User: The target is a DUF3887 domain-containing protein from Cerasicoccus.

Target sequence: MKTFLALFSALTLFALSAVADSAPPPSVNTQLDVLLDAIQANDIAKFHSVCDQEMIKAMTPETLKKVSTQIAGPLKAGYDKQYWGMLNRPSGNHAYYWKLHFSSKPDHDLLAEMWIVDGKVAGFYLR

Starting antibody Fv, each chain numbered sequentially: VH: QVQLVQSGGGVVQPGRSLKLSCLASGYTFTNHHMNWVKQRPGRGLEWIGRIDPEDGSTHYNQDFKDRFTISRDKSKNTLYLQMNSLRPEDTAVYYCARAYMPYLYDWGQGTLVTVSS VL: DIQMTQSPSTLSASVGDRVTITCKASENIDYAISWYQQKPGKAPKLLIYGINMLKTGVPSRFSGSGSGTDFTLTISSLQPDDFATYYCGQSEGDPLTFGQGTKVEVK

This is the structural model for those sequences.
Amino acid sequence: MKTFLALFSALTLFALSAVADSAPPPSVNTQLDVLLDAIQANDIAKFHSVCDQEMIKAMTPETLKKVSTQIAGPLKAGYDKQYWGMLNRPSGNHAYYWKLHFSSKPDHDLLAEMWIVDGKVAGFYLR
Amino acid sequence: QVQLVQSGGGVVQPGRSLKLSCLASGYTFTNHHMNWVKQRPGRGLEWIGRIDPEDGSTHYNQDFKDRFTISRDKSKNTLYLQMNSLRPEDTAVYYCARAYMPYLYDWGQGTLVTVSS
Amino acid sequence: DIQMTQSPSTLSASVGDRVTITCKASENIDYAISWYQQKPGKAPKLLIYGINMLKTGVPSRFSGSGSGTDFTLTISSLQPDDFATYYCGQSEGDPLTFGQGTKVEVK
């Protein structure tokens, strides 16, 4: 059973909608597409191609296979990404957020969280 | 290689001030928040605060906000901790640490400050 | 403030023992936990971040597990180099906070 802990927050999202977030930076959008394509194909080399060294070490072929087994089908069946914005985090590194909506699982949206450090993917979470 | 080289410690009398330095190398200085952490002798770790080196904005542990100021010099890749009105309980080793994602990933060697009454 | 409670405070062990240290957060910290090793006179050294991610260069006998509020650092077969004090820390919320430490010492 996958444990996606919902980030429960009663916070106002005032800053997300007003100022910055009409679209993700093009490079960040491309990086997400590469990751999702790699998950669909269970392609470790493609996944690693946008990652930093720590993320390359963290994402093993075994781990990618587990993720692909869970979500490659829904991804292939059709999905939308809706960019929600970038959050400043307590490190100066940026985390970017999308809602993923799956045609085959319309009541089970996922939150994609992707960290960029020095221009490379340093973290990727689906919850 | 990320290196954080600390300096500026010493023995000072209560009520005096001291400014600690942390020289950073091996990464893009402005891309990572920098933190200060205090460790009293034989005690655990206590977060003082952090600074965004890009714009200089700071966040403090409330316990330190009144007497301690974090700053940086972008042209020198250097982080500072200004400590004012020093007290005997400020006797500690002070660490700078570089953030990676939300984690304190790389640490300086520490600087001992002794406040003798 | 998010409190981090480690147990035990002190642990006596022999080389080859399996060592387990626990850390409990007073509220959900998601994946934002780290484990540090510190030897006398030295800076803390990050071992594990994000629950179970080993920092480069950390031996594979170290592992992390847990979720939400309950986290564990495990050393599968203690080595002489592993006698040290260990801290957990959280970075989900300000102020960043640490456990009080666990001293692992020679039995």
């Amino acid at each position: 059973m996958k444990t996606f802990l919902a980030l429960f927050s009663a916070l106002t999202l005032f800053a997300l909608s007003a100022v910055a977030d009409s679209a993700p930076p093009p490079s960040v959008n491309t990086q997400l597409d590469v990751l999702l394509d790699a998950i669909q194909a269970n392609d470790i080399a493609k996944f690693h191609s946008v990652c930093d060294q720590e993320m390359i070490k963290a994402m093993t072929p075994e781990t990618l296979k587990k993720v692909s087994t869970q979500i490659a089908g829904p991804l292939k069946a059709g999905y939308d990404k809706q960019y929600w914005g970038m959050l400043n985090r307590p490190s100066g590194n940026h985390a970017y957020y999308w809602k993923l909506h799956f045609s085959s699982k319309p009541d089970h949206d996922l939150l994609a969280e992707m960290w960029i450090v020095d221009g490379k993917v340093a973290g990727f979470y689906l919850r | 290689q990320v290196q954080l080289v600390q300096s500026g410690g010493g023995v000072v009398q209560p009520g005096r001030s001291l400014k600690l330095s942390c020289l950073a190398s091996g990464y893009t200085f402005t891309n990572h928040h920098m933190n200060w952490v205090k460790q009293r002798p034989g005690r655990g770790l206590e977060w003082i605060g952090r600074i965004d080196p890009e714009d200089g904005s700071t966040h403090y542990n409330q316990d330190f906000k009144d007497r301690f100021t974090i700053s940086r010099d972008k042209s020198k890749n250097t982080l500072y901790l200004q400590m004012n009105s020093l007290r005997p309980e400020d006797t500690a080793v002070y660490y700078c640490a570089r953030a990676y994602m939300p984690y304190l990933y790389d640490w300086g060697q520490g600087t001992l400050v002794t406040v003798s009454s | 403030d998010i409190q981090m409670t480690q147990s035990p405070s002190t642990l006596s062990a022999s080389v080859g023992d399996r060592v387990t240290i626990t850390c409990k957060a007073s509220e959900n910290i998601d994946y934002a936990i780290s484990w540090y090793q510190q030897k006398p006179g030295k800076a803390p050294k990050l071992l594990i971040y994000g629950i179970n991610m080993l920092k480069t260069g950390v031996p594979s006998r170290f592992s992390g597990s847990g979720s939400g509020t309950d986290f564990t650092l495990t050393i599968s077969s203690l080595q002489p180099d592993d006698f040290a004090t260990y801290y957990c820390g959280q970075s989900e919320g300000d102020p960043l906070t640490f456990g009080q430490g666990t001293k692992v010492e020679v039995k």

Advisor: All structures and binding effects here are computed, not measured, and may be mistaken.

User: What does heavy-chain H32Y+H33Y do in CDR-H1?

Advisor: Predicted binding is far weaker, with no reliable pose. His32 originally hydrogen-bonds to target Asp118, and His33 to the backbone of the target's Pro90–Gly92 stretch. Larger tyrosines may not fit there.

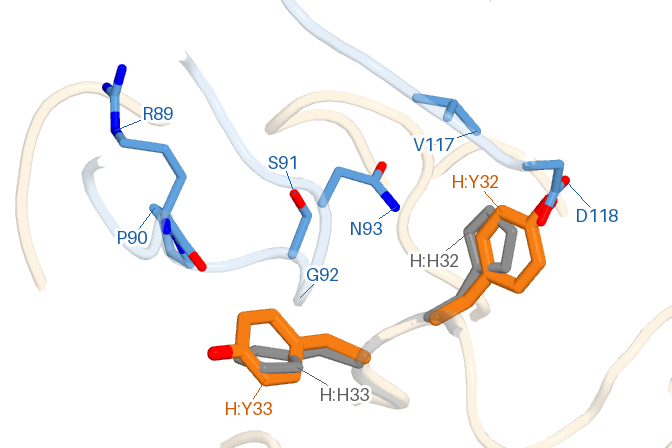
Heavy-chain H32Y+H33Y overlaid on the earlier pose, with old side chains gray, new ones orange and target residues, including Pro90 and Asp118, blue. Throughout, dashed lines are the polar contacts of just the one model drawn; the text follows the consensus of the predictions, so the two can differ.

User: And heavy-chain Y100H in CDR-H3?

Advisor: It underperforms badly in silico, and its placement is uncertain. Tyr100 hydrogen-bonds to target Asp52 and lies against target Glu54, Val117 and Ala122, a span histidine is probably too short to cover.

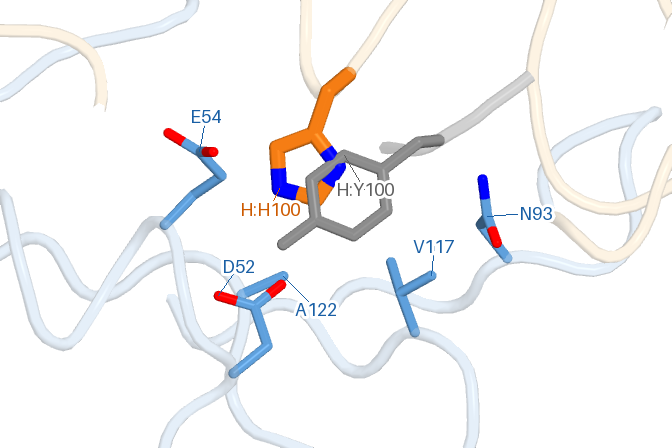
Heavy-chain Y100H near target Asp52, Glu54 and Val117.

User: What about heavy-chain N31S+H33W?

Advisor: This variant is far inferior by the score, without a dependable pose. Asn31 normally hydrogen-bonds to target Asn93 and Asp118. Both failed pairs enlarge His33, suggesting crowding, though neither isolates it.

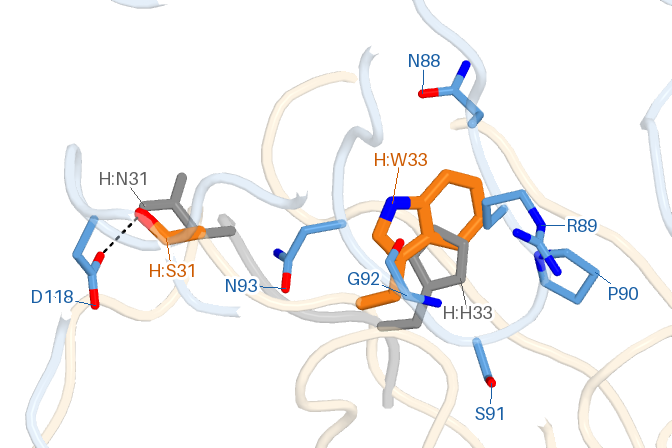
Heavy-chain N31S+H33W beside target Pro90, Asn93 and Asp118.

User: How does light-chain M53R+G93L fare?

Advisor: It is predicted to bind better and becomes the current lead. In CDR-L2, Arg53 rests on target Ala58 as methionine did, while Leu93 in CDR-L3 makes no lasting contact. Heavy-chain Arg50 gains a hydrogen bond to target Pro90's backbone, but neither swap can be credited alone.

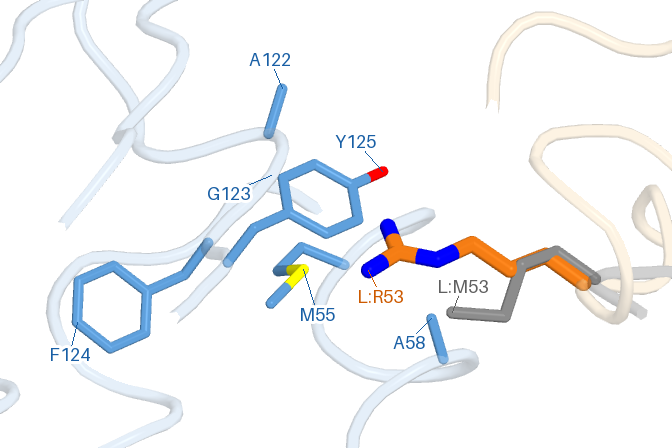
Light-chain M53R near target Ala58 and Ala122.

User: Then light-chain R53L?

Advisor: Predicted binding is about unchanged, so Arg53 stays. Leucine also covers target Ala58, suggesting that a positive charge is unnecessary here.

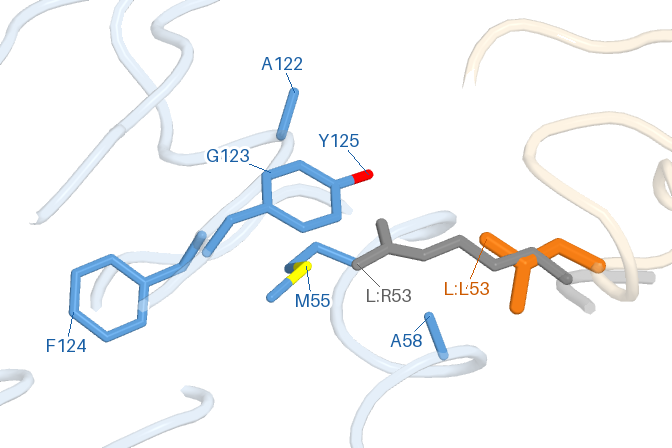
Light-chain R53L near target Met55 and Ala58.

User: What happens with heavy-chain R50V+Y100L?

Advisor: It is predicted to bind much worse, with no credible pose. Valine cannot supply Arg50's hydrogen bond from CDR-H2 to target Pro90, nor leucine Tyr100's to target Asp52. Either loss could matter.

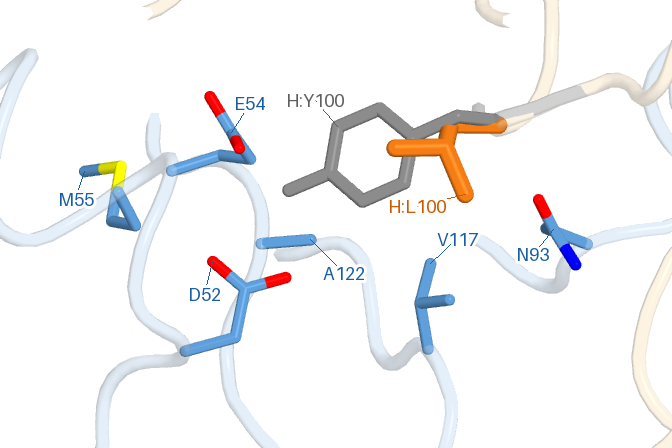
Heavy-chain Y100L overlaid on the earlier pose near target Asp52 and Val117.

User: And light-chain D30N+S91G?

Advisor: The pair is far inferior by the score and lacks a trustworthy pose. Asp30 in CDR-L1 sits near the like-charged target Glu113 but forms a salt bridge with target Arg127, which asparagine cannot. Light-chain Ser91 only grazes target Pro90, though glycine might loosen CDR-L3.

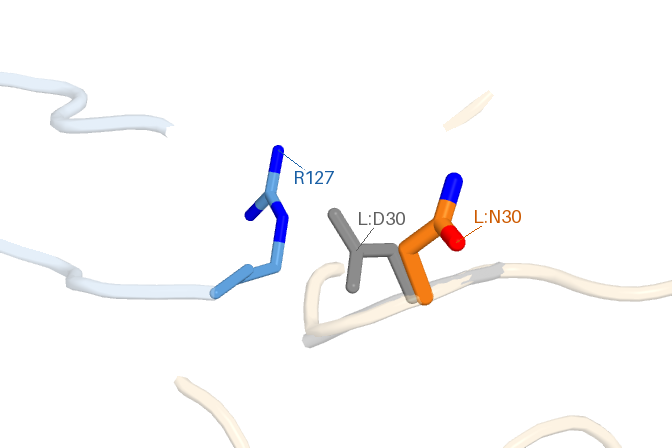
Light-chain D30N overlaid on the earlier pose beside target Arg127.

User: How about heavy-chain L104F + light-chain R53M?

Advisor: Predicted binding is much weaker, and the pose is unresolved. Met53 already sat against target Ala58 in the starting design, so suspicion falls on Phe104. Leu104 has no persistent target contact, but a ring there might distort CDR-H3.

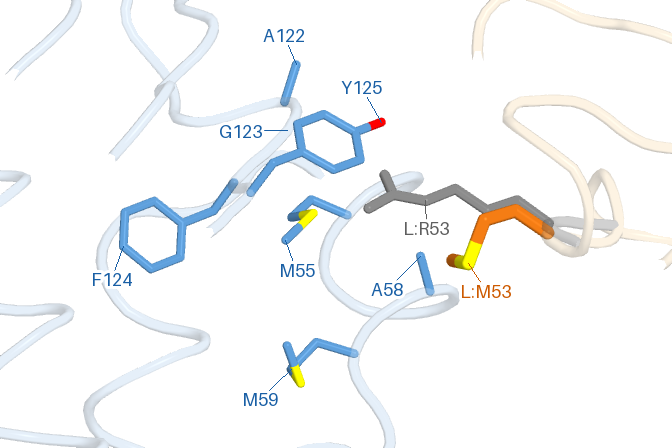
Light-chain R53M overlaid on the earlier pose near target Ala58.

User: What does heavy-chain H33W+M101I do?

Advisor: It underperforms severely in silico, leaving no convincing pose. His33 is enlarged again, and CDR-H3 loses Met101, which nestles against target Trp115, Ala122 and Gly123. Branched isoleucine may fit there less well than flexible methionine.

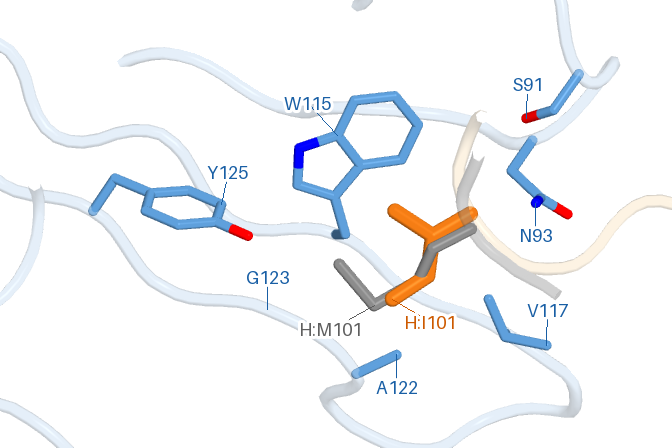
Heavy-chain M101I near target Trp115, Ala122 and Gly123.

User: And light-chain K55R+D94I?

Advisor: It is about level by the score and is not kept. Both positions previously just brushed the target. Now Arg55's backbone hydrogen-bonds to target Lys57 and Ile94 meets target Pro90, but heavy-chain Arg50 loses its hold on that proline, perhaps cancelling the gains.

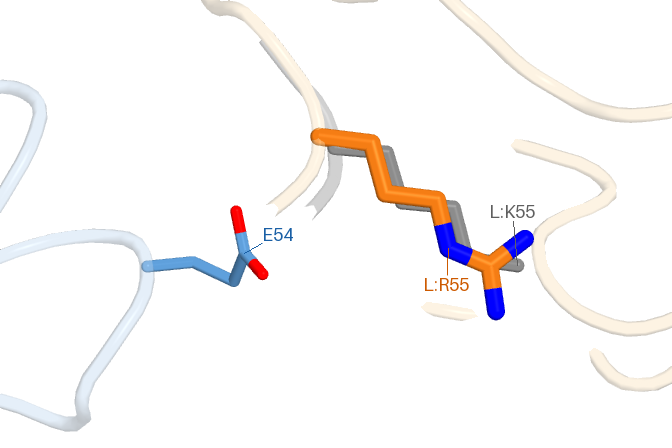
Light-chain K55R near target Glu54, with the old binder overlaid on the new pose.

User: What about heavy-chain Y105F in CDR-H3?

Advisor: This swap outperforms the current lead in silico and is carried forward. The ring still leans on target Glu54 but gives up its hydrogen bond, and heavy-chain Arg50 loses its bond to target Pro90. The hydroxyl seems dispensable, though the contacts don't explain the gain.

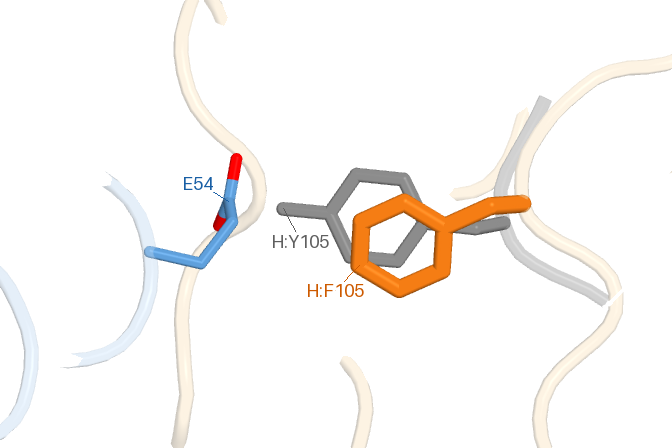
Heavy-chain Y105F beside target Glu54.

User: Then heavy-chain E54K+P102T?

Advisor: Predicted binding is stronger, so both swaps stay. Thr102 keeps proline's contact with target Trp115 and also reaches target Pro90. Heavy-chain position 54, in CDR-H2, has no stable contact before or after, although its charge reversal could contribute.

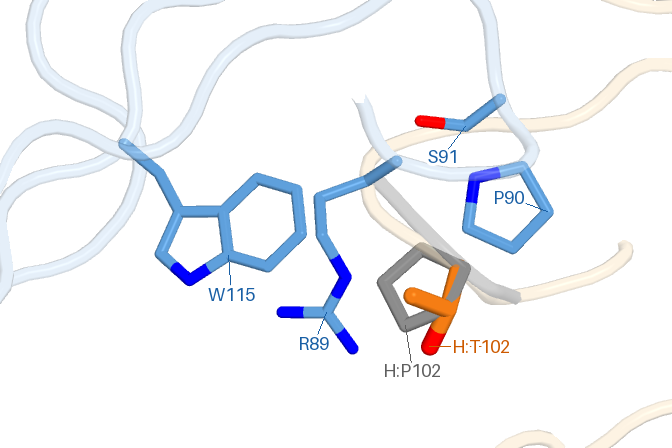
Heavy-chain P102T near target Pro90 and Trp115, with the old binder overlaid on the new pose.

User: How does heavy-chain A99P + light-chain L96F fare?

Advisor: It is superior by the score and becomes the current lead, although heavy-chain Asn31 loses its hydrogen bonds. Pro99 retains alanine's contact with target Ser91 and may stiffen CDR-H3. In CDR-L3, Phe96 reaches target Pro90, which leucine did not, and aromatic rings often pair well with proline. Either swap may be responsible.

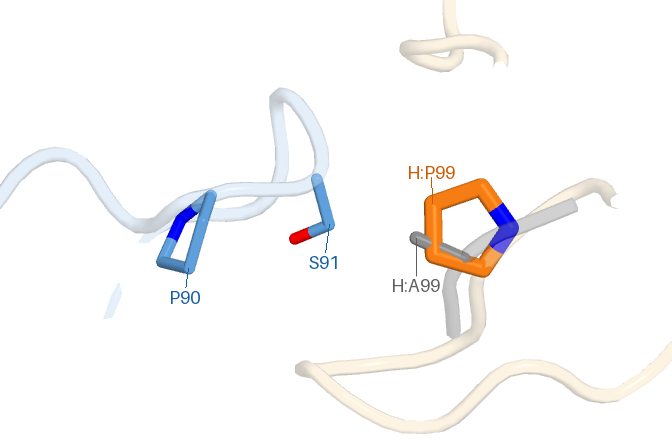
Heavy-chain A99P beside target Pro90 and Ser91.

User: And heavy-chain Y100W + light-chain R53F?

Advisor: The variant is predicted to bind far worse. Trp100 preserves tyrosine's contacts, while Phe53 keeps target Ala58 but lacks the hydrogen bond Arg53 now makes to target Ala122's backbone. Heavy-chain Thr102 loses target Pro90 and Trp115. Despite new bonds elsewhere, including a salt bridge from light-chain Glu92 to target Arg89, the bulkier rings may disturb the fit.

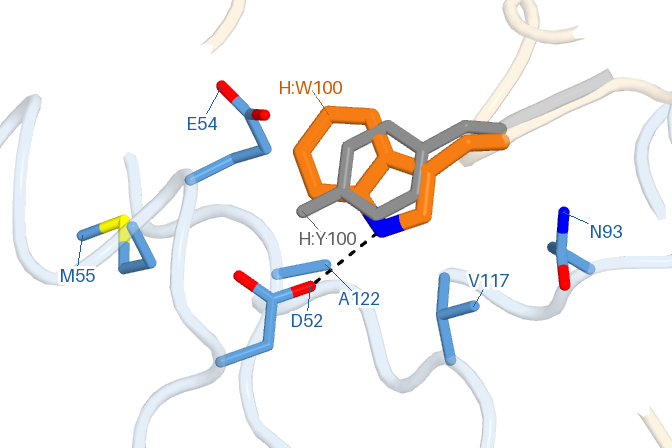
Heavy-chain Y100W near target Asp52, Glu54 and Val117.

User: What does light-chain T56S do in CDR-L2?

Advisor: Predicted binding hardly changes, and threonine stays. Serine keeps both the backbone and side-chain hydrogen bonds to target Glu54, so the methyl group appears unimportant.

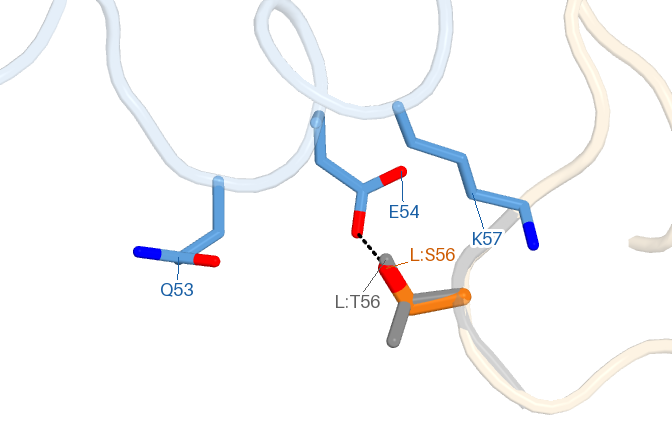
Light-chain T56S beside target Glu54 and Lys57.

User: How about heavy-chain N31D+M101S?

Advisor: It underperforms by a wide margin in silico. Asn31 was only skimming the target, but Asp31 puts a negative charge near target Asp118. Ser101 keeps the backbone bonds to target Ser91 and Asn93 yet loses target Trp115 and Ala122, and neighbouring Thr102 loses its packing too. Repulsion and lost hydrophobic contact could both contribute.

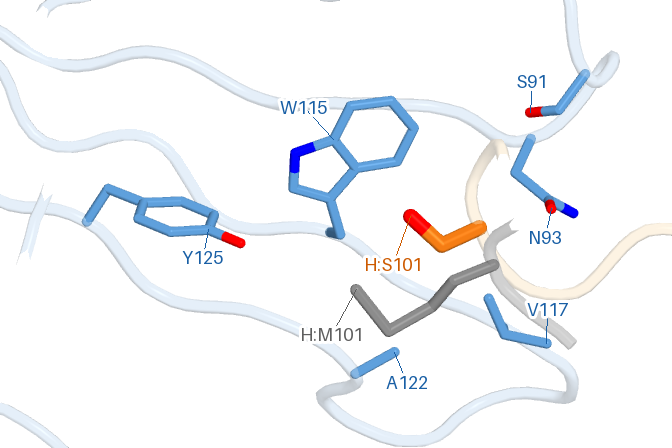
Heavy-chain M101S near target Asn93, Trp115 and Ala122.

User: And heavy-chain T102D + light-chain R53M?

Advisor: Predicted binding is weaker. Asp102 keeps threonine's packing and adds a salt bridge to target Arg89 and hydrogen bonds to target Ser91. However, heavy-chain His33 and Met101 each lose a bond to that serine, light-chain Tyr31 loses one to target Trp115, and Met53 lacks arginine's bond to target Ala122. The new bonds may not repay those losses and the cost of burying a charge.

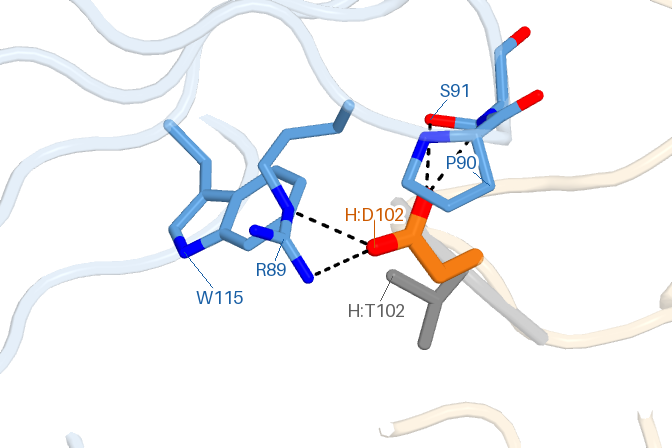
Heavy-chain T102D near target Arg89 and Ser91, with the old binder overlaid on the new pose.

User: Which design comes out best overall?

Advisor: The one carrying heavy-chain E54K+A99P+P102T+Y105F and light-chain M53R+G93L+L96F. It is predicted to bind far better than the start, with a confidently modelled interface.

Its sequence: VH: QVQLVQSGGGVVQPGRSLKLSCLASGYTFTNHHMNWVKQRPGRGLEWIGRIDPKDGSTHYNQDFKDRFTISRDKSKNTLYLQMNSLRPEDTAVYYCARPYMTYLFDWGQGTLVTVSS VL: DIQMTQSPSTLSASVGDRVTITCKASENIDYAISWYQQKPGKAPKLLIYGINRLKTGVPSRFSGSGSGTDFTLTISSLQPDDFATYYCGQSELDPFTFGQGTKVEVK

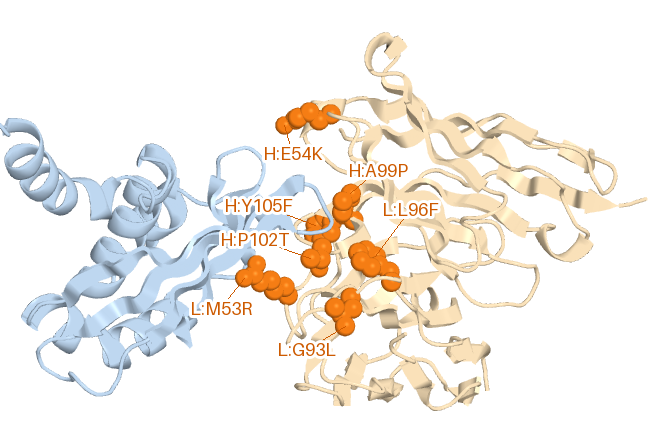
The whole final complex, with the target pale blue, the binder pale orange and side chains that differ from the start as orange spheres.

User: What does this target want from a binder?

Advisor: The predictions favor a close fit around the target's Pro90–Gly92 stretch, using heavy-chain His33 for backbone hydrogen bonds, heavy-chain Arg50, Pro99 and a small, neutral Thr102 for packing, and an aromatic light-chain Phe96. They also favor heavy-chain Tyr100 spanning target Asp52 and Val117, and a long, hydrophobic Met101 against target Trp115.

Target Glu54 suits a plain ring at heavy-chain 105, with hydroxyls from light-chain Tyr49 and either threonine or serine at light-chain 56. Light-chain Asp30 pairs with target Arg127, and light-chain Tyr31 hydrogen-bonds to target Glu113 and Trp115. Arginine or leucine at light-chain 53 can cover target Ala58.

The predictions argue against replacing heavy-chain Tyr100 or Met101, enlarging heavy-chain 33 or 104, placing an acid near target Asp118, and neutralizing light-chain Asp30. Most of those warnings come from paired swaps, so the blame on any one position remains tentative.